# Fitting a nanobody to a DUF1491 protein

A binder at this site on the DUF1491 domain-containing protein from Pseudomonadota must match several kinds of chemistry at once. A strand offers backbone hydrogen bonds, a helix presents small nonpolar side chains, and acidic and basic residues lie among them. Covering nonpolar groups is generally favorable, but polar groups stripped of water need new partners.

Target sequence: MVMGLTTGLWVSAQVRICDRAFIPATVVRRGDPDAGTVLLKINRFEAGVTVYTQASSMGDGPAWSRGTGPSPVPETEADAYIARQVARDPDVWVLEIEDRKGQYQLDGKVV

Starting nanobody: EVQLVESGGGLVQAGGSLRLSCVASGISLFRLLQAWYRQPPGNERDWVATILGGYTEYADSVKGRFTVSRDNAKNTLYLQMNSLEPEDTATYYCWDGASNIWGQGTLVTVSS

This is the structural model for those sequences.
């Protein structure tokens, strides 16, 4: 069996982890704490932005896919993608991590 | 405590312009997702515009006439409404996605 954390608790945990590592993390949009999924905006500024979407997990922990594609994109493009996903799913969370130094360790597998 | 307060509504003739303001307290609007909605008399609340960072998006019915913007120094969201039509008559609400808080609304009446 799988899944210890509701989405709200998982998001809170990520914010605390980032805070202790001095990585700014911002809840850009609050979703449903139990049933919501997460859009994870990894902002590396001049290196670009990647938005990860939560994918179905067949194993331990979360699985992610690159919603904005295989390469980082300009922030405006990432924000447009986010806005479209929020419009389609009112329960989705948006968490931004300002990972300028590339230090954030993504929790889960990228598929 | 997060609060959003709209202002700037009123009576305006068709073809006119009006700028709505939404002042936030208890949260910085910078880099968060916000939107404007409107509720025409006797109807459901409709989406008008969204802003996230530098990205803006508009409902088809207002595209080209309305502009959403944000002044981060004043922590204020704006809706510039040009070429107003009687069908734009509604109570306008601002909404912040990070807090999921709505303003109390400001009434816009467009007369022919």
């Amino acid at each position: 069996m799988v899944m210890g954390l509701t989405t709200g608790l998982w998001v809170s945990a990520q914010v605390r982890i980032c805070d202790r590592a001095f990585i700014p993390a911002t809840v850009v949009r609050r979703g449903d704490p139990d049933a919501g999924t997460v859009l994870l905006k990894i902002n590396r500024f001049e290196a670009g932005v990647t938005v990860y979407t939560q994918a179905s997990s067949m194993g331990d922990g979360p699985a992610w896919s690159r919603g904005t594609g295989p390469s980082p994109v300009p922030e405006t493009e990432a924000d447009a993608y986010i806005a479209r996903q929020v419009a389609r799913d009112p329960d989705v969370w948006v968490l931004e991590i300002e990972d300028r130094k590339g230090q954030y360790q993504l929790d889960g597998k990228v598929v | 405590e997060v609060q959003l307060v709209e202002s700037g509504g009123g009576l305006v003739q068709a073809g006119g312009s009006l700028r709505l303001s939404c002042v936030a307290s208890g949260i910085s609007l910078f880099r968060l997702l916000q939107a404007w909605y409107r509720q025409p008399p006797g109807n459901e609340r409709d989406w008008v515009a969204t802003i996230l960072g530098g990205y803006t998006e508009y409902a088809d019915s207002v595209k080209g006439r309305f502009t959403v913007s944000r002044d981060n120094a004043k922590n204020t969201l704006y809706l510039q409404m040009n070429s107003l039509e009687p069908e734009d008559t509604a109570t306008y609400y601002c909404w912040d996605g990070a807090s999921n808080i709505w303003g109390q609304g400001t009434l816009v009446t467009v007369s022919s």

The structures and binding outcomes here are computed predictions, with no experimental measurements behind them. Residues are numbered sequentially along each chain, not by an antibody scheme.

Initially, the binder's CDR1 loop reaches target V28, V86, E75 and E96, its CDR2 lies on the helix around D79, and its CDR3 meets target R29 and R30. Each variant is made from the baseline, the best design so far, and its edits carry forward only if it improves on that design.

1. Scoring of L to M at position 33 places its predicted binding above the baseline. Leucine rests against target V86. Methionine keeps that contact, reaches target R29 and gains a main-chain hydrogen bond with target V28. Its flexible, unbranched side chain probably lets the two backbones settle together. M33 joins the baseline.

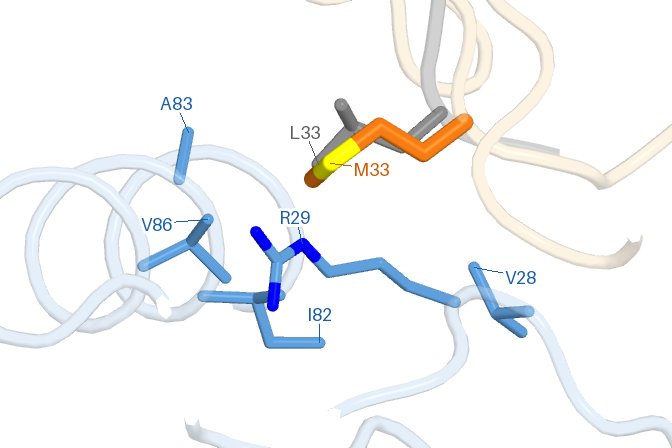
L to M at position 33, with the old side chain gray, the new one orange, and target residues including V28, R29 and V86 blue. Only one of the repeated predictions is pictured each time, with dashes for its possible hydrogen bonds; some don't hold up in repeat predictions, and the text doesn't count them.

2. With L to G at position 32 and Y to D at position 55 applied, predicted binding is greatly reduced. Binder L32 grazes target T26, V27 and V28, while Y55 covers target D79, A80 and A83. The variant has no reliable modelled placement. Glycine may loosen the loop and aspartate may repel D79, but their effects cannot be separated.

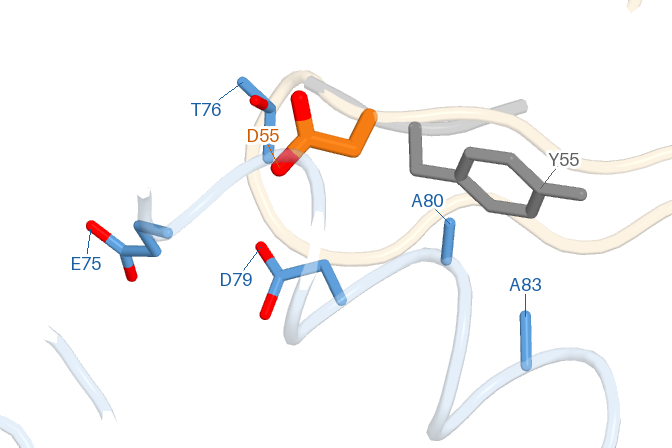
Y to D at position 55, beside target D79, A80 and A83.

3. Under R to P at position 31, modelled binding is far worse. Arginine forms salt bridges with target E75 and E96, despite the nearby positive charge of target K41. Proline merely brushes target V28. The lost charge pairing is a likely cause, and proline may also distort the loop.

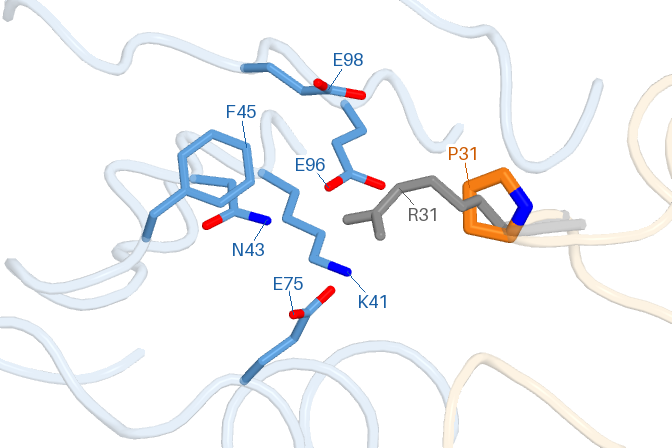
R to P at position 31, with target K41, E75, E96 and E98.

4. Assuming the binder acquires A to D at position 98, the complex is expected to be much less stable. Alanine lies lightly along target V27 through R30, and the aspartate variant cannot be placed with confidence. A carboxylate here may be crowded against the strand or cut off from water.

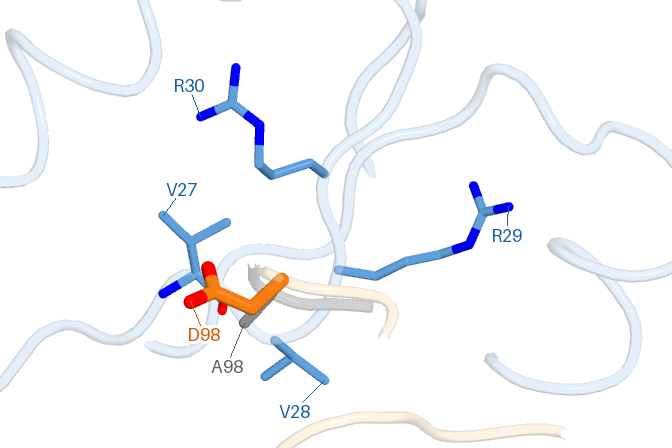
A to D at position 98, alongside target V27 through R30.

5. With L to N at position 52, the predicted grip on the target is far looser than before. Leucine lies against D79 and I82 of the target helix, whereas asparagine yields no dependable arrangement. The two are similar in size, which suggests that a polar amide is a poor substitute for nonpolar surface here.

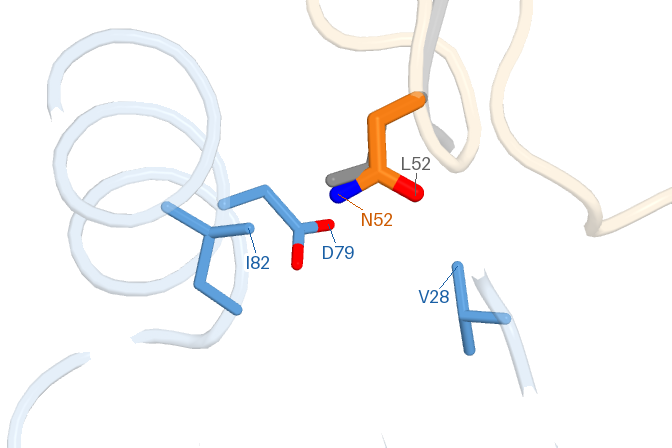
L to N at position 52, near target V28, D79 and I82.

6. The variant with R to K at position 31 shows essentially no change in computed affinity. Lysine keeps the salt bridges to target E75 and E96, adds one to E98 and avoids the close approach to target K41. Either positive side chain appears to satisfy this acidic cluster, and the extra pairing brings no evident benefit. The baseline keeps R31.

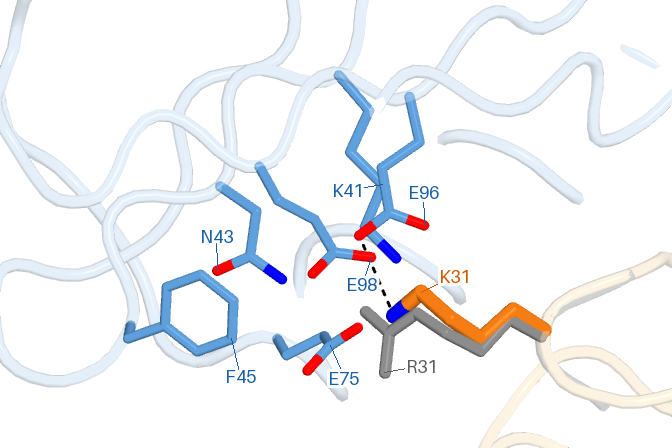
R to K at position 31, with target K41, E75, E96 and E98.

7. The prediction for G to Y at position 97 places it far below the baseline. The main-chain hydrogen bond to target R30 survives, and the new ring leans on target R29, but binder M33 loses its own contact with R29. Tyrosine may therefore gain its contact by disturbing a better arrangement nearby.

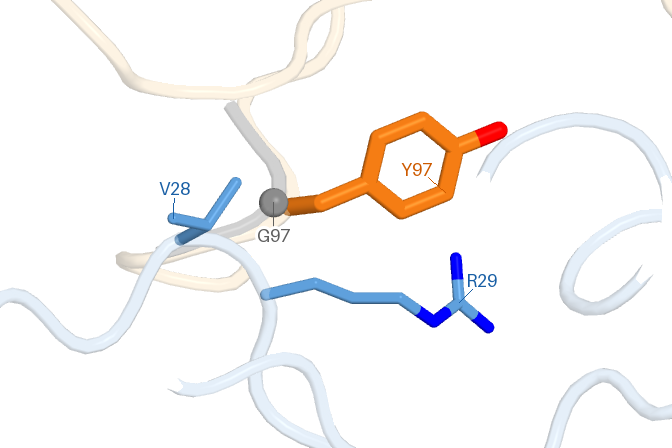
G to Y at position 97, beside target V28 and R29.

8. With R to F at position 31 applied, binding is predicted to be sharply reduced. Phenylalanine cannot replace the salt bridges to target E75 and E96, and no trustworthy bound structure emerges. Read alongside proline and lysine, this suggests that the position needs positive charge, for which bulk is no substitute.

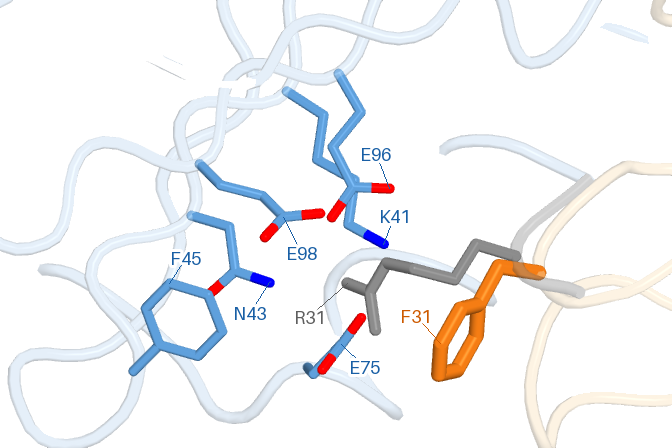
R to F at position 31, with target F45, E75, E96 and E98.

9. Under A to L at position 98, computed binding is much worse. Alanine only skims target V27 through R30, and with leucine the binder's placement becomes uncertain. Since both a charged and a nonpolar replacement fare badly, limited room is a simpler explanation than charge alone.

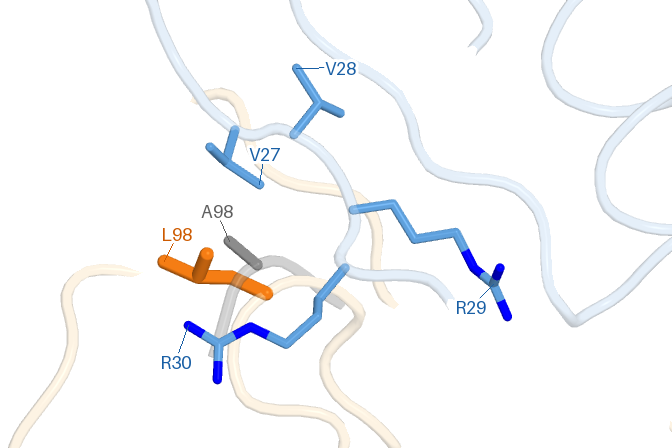
A to L at position 98, alongside target V27 through R30.

10. If the binder acquires W to E at position 95, the modelled complex is about as stable as before. Tryptophan rests on target R29, while glutamate finds no lasting partner, although its charge complements that arginine. The ring's contact apparently contributes little, and opposite charges do not guarantee a salt bridge. W95 stays.

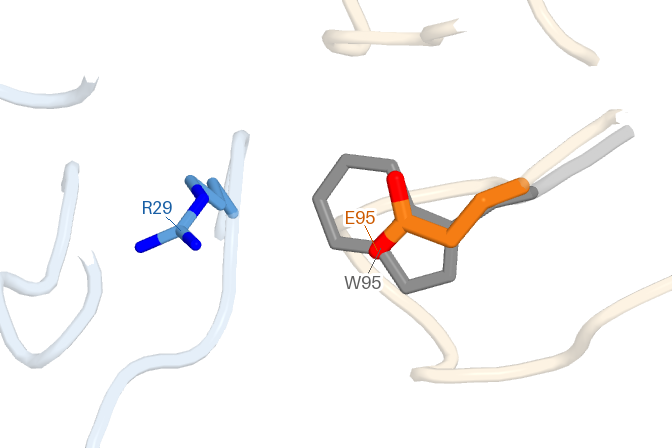
W to E at position 95, with target R29.

11. With F to G at position 30 and L to I at position 52, the predicted grip is hardly tighter or looser than before. Neither residue at binder position 30 holds a steady contact. Isoleucine keeps leucine's contacts with target D79 and I82 and adds A83, consistent with this patch accepting either aliphatic shape. Neither edit is retained.

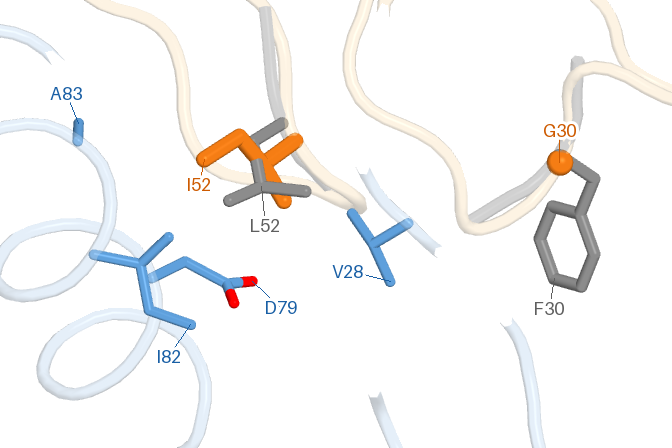
L to I at position 52 and F to G at position 30, with target D79, I82 and A83.

12. The variant with Y to S at position 55 and A to Q at position 98 shows a large loss in predicted affinity. Serine keeps contact with target D79 and A80, loses A83 and hydrogen-bonds to the backbone of T76. Glutamine replaces alanine's light touch with hydrogen bonds to the backbone of target V27 and V28. Elsewhere, binder W47 meets target A87 and binder E57 meets target A83 and R84, but M33 loses its main-chain bond to V28. The binder may have shifted into a poorer fit despite these new contacts, though neither edit can be singled out.

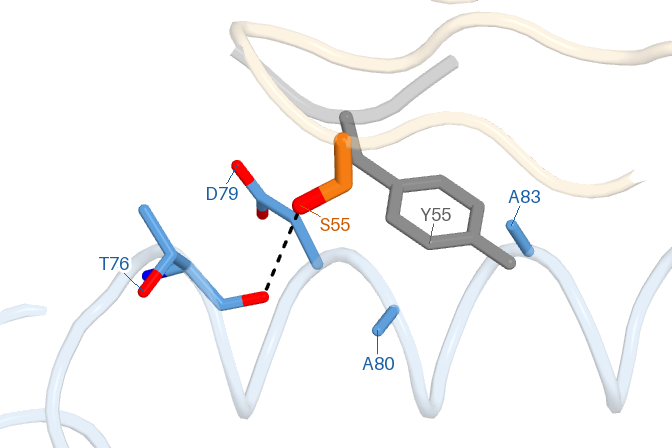
Y to S at position 55, beside target T76, D79, A80 and A83.

13. Scoring of L to K at position 32 puts its modelled binding above the baseline. Leucine scarcely reaches the target strand, whereas lysine settles against target T26 and V28. No salt bridge appears, so the gain plausibly comes from lysine's long hydrocarbon segment lying on the strand while its charged tip stays in water. K32 is carried forward.

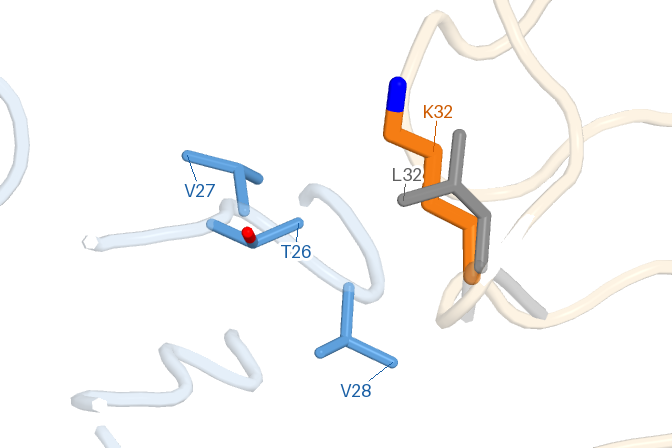
L to K at position 32, alongside target T26, V27 and V28.

14. With A to V at position 98 and N to K at position 100 applied, expected binding is reduced. Both positions go from glancing contact to packing against target R30, and lysine also hydrogen-bonds to its backbone. However, lysine brings positive charge close to target R29. That repulsion, crowding by valine, or both could outweigh the added contacts.

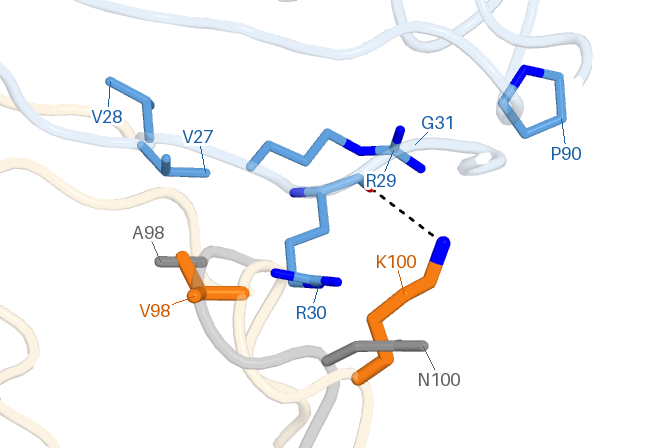
A to V at position 98 and N to K at position 100, with target V28, R29 and R30.

15. Under Y to K at position 55, predicted binding is far worse. Tyrosine spans target D79, A80 and A83, but lysine touches only A80 and forms no salt bridge with D79. Although it carries an acid, this face of the helix seems to reward nonpolar coverage more than an opposite charge.

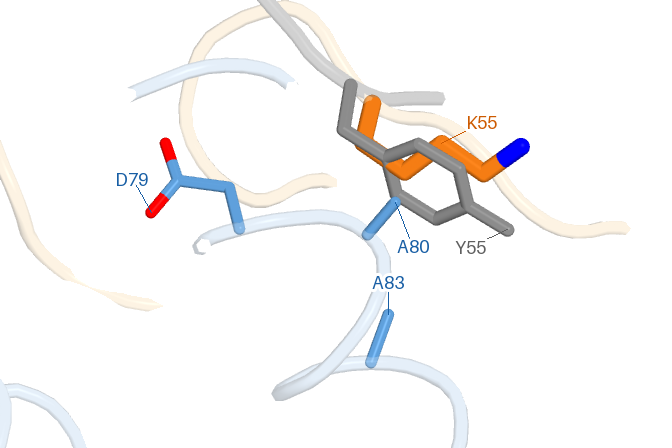
Y to K at position 55, beside target D79, A80 and A83.

16. Assuming the binder acquires F to G at position 30 and G to T at position 53, the complex is predicted to be more stable. Position 30 still makes no steady contact. Where G53 only grazes target D79, threonine packs against target E75, and the backbones of binder T53 and G54 both hydrogen-bond to D79. Binder L52 gives up its contact with target I82. The contacts suggest that CDR2 settles around the aspartate, although threonine is not tested alone and G30 may contribute. Both edits enter the baseline.

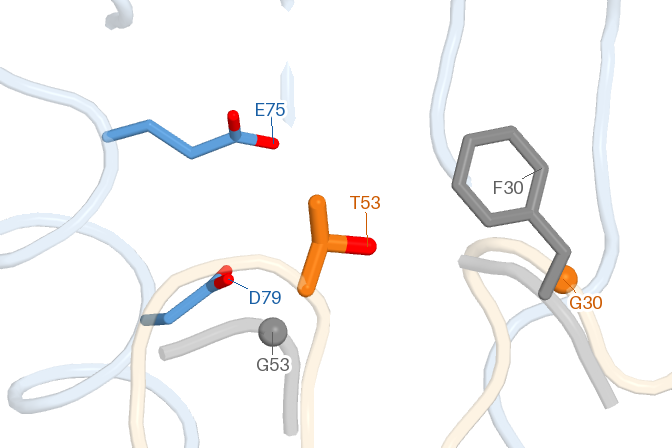
G to T at position 53 and F to G at position 30, with target E75 and D79.

17. With M to W at position 33 and Y to Q at position 55, the modelled grip is looser than before. Tryptophan preserves methionine's contacts and adds packing on target V28 and A83. Glutamine holds target D79 and A80 but releases A83, which binder E57 now touches. The contacts do not settle whether the bulky ring or the polar amide is responsible.

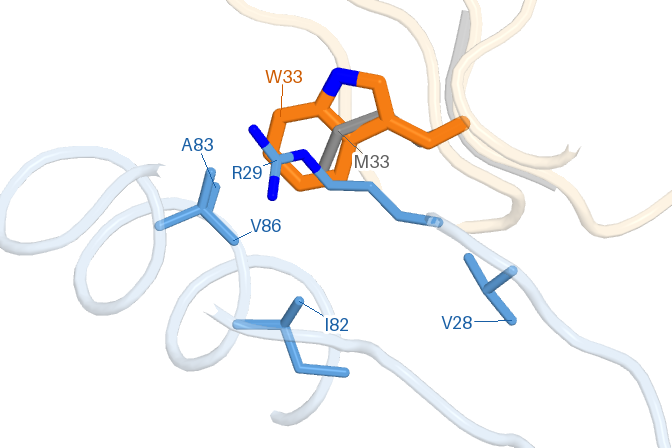
M to W at position 33, with target V28, R29, A83 and V86.

18. The variant with Y to L at position 55 shows no appreciable change in computed affinity. Leucine covers target D79 and A80 but not A83, and binder T53 loses its backbone bond to D79. Neither lost contact therefore seems essential. The contrast with lysine suggests that nonpolar character matters more here than an aromatic ring. Y55 remains.

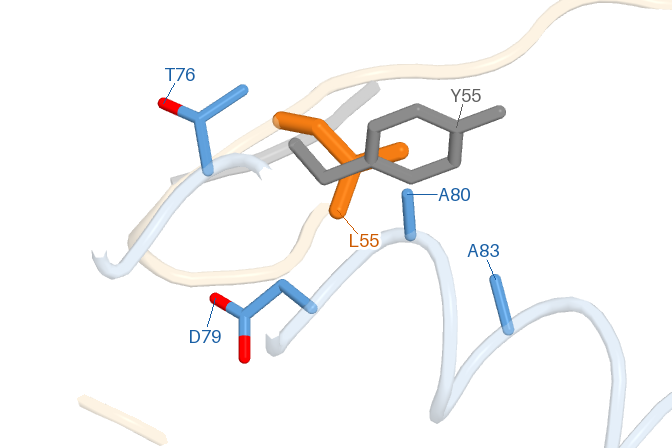
Y to L at position 55, beside target T76, D79, A80 and A83.

The best design is variant 16, which is predicted to bind far better than the starting nanobody and has a confidently modelled interface. It carries F to G at position 30, L to K at position 32, L to M at position 33 and G to T at position 53.

Final sequence: EVQLVESGGGLVQAGGSLRLSCVASGISLGRKMQAWYRQPPGNERDWVATILTGYTEYADSVKGRFTVSRDNAKNTLYLQMNSLEPEDTATYYCWDGASNIWGQGTLVTVSS

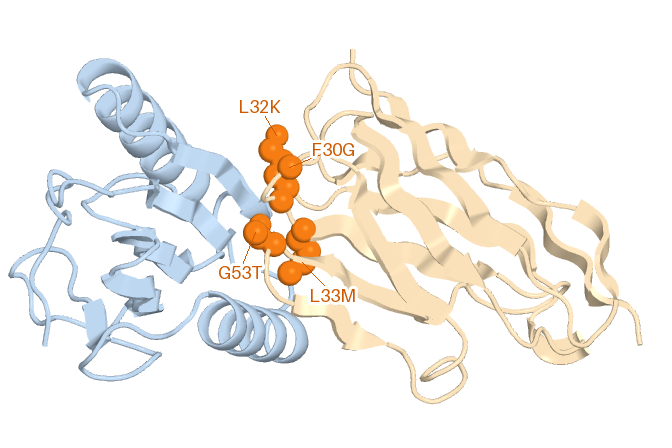
The final complex, with the target pale blue, the binder pale orange and the side chains that differ from the start as orange spheres.

In CDR1, the predictions favor arginine or lysine at position 31, facing target E75, E96 and E98. Long, flexible side chains suit the next two positions, with K32 lying on target T26 and V28, and M33 reaching target R29 and V86 while its backbone pairs with V28. In CDR2, they favor leucine or isoleucine at position 52 and tyrosine or leucine at position 55 against the helix. Threonine at position 53, tested only together with G30, accompanies backbone hydrogen bonding to target D79.

In CDR3, the predictions favor keeping G97 and A98 small beside the target strand, where G97 bonds to the backbone of target R30. They argue against enlarging either residue, removing the charge at position 31, or trading the nonpolar surface at positions 52 and 55 for strongly polar groups. Extra contacts alone are a poor guide on this target, especially when they displace those of binder M33.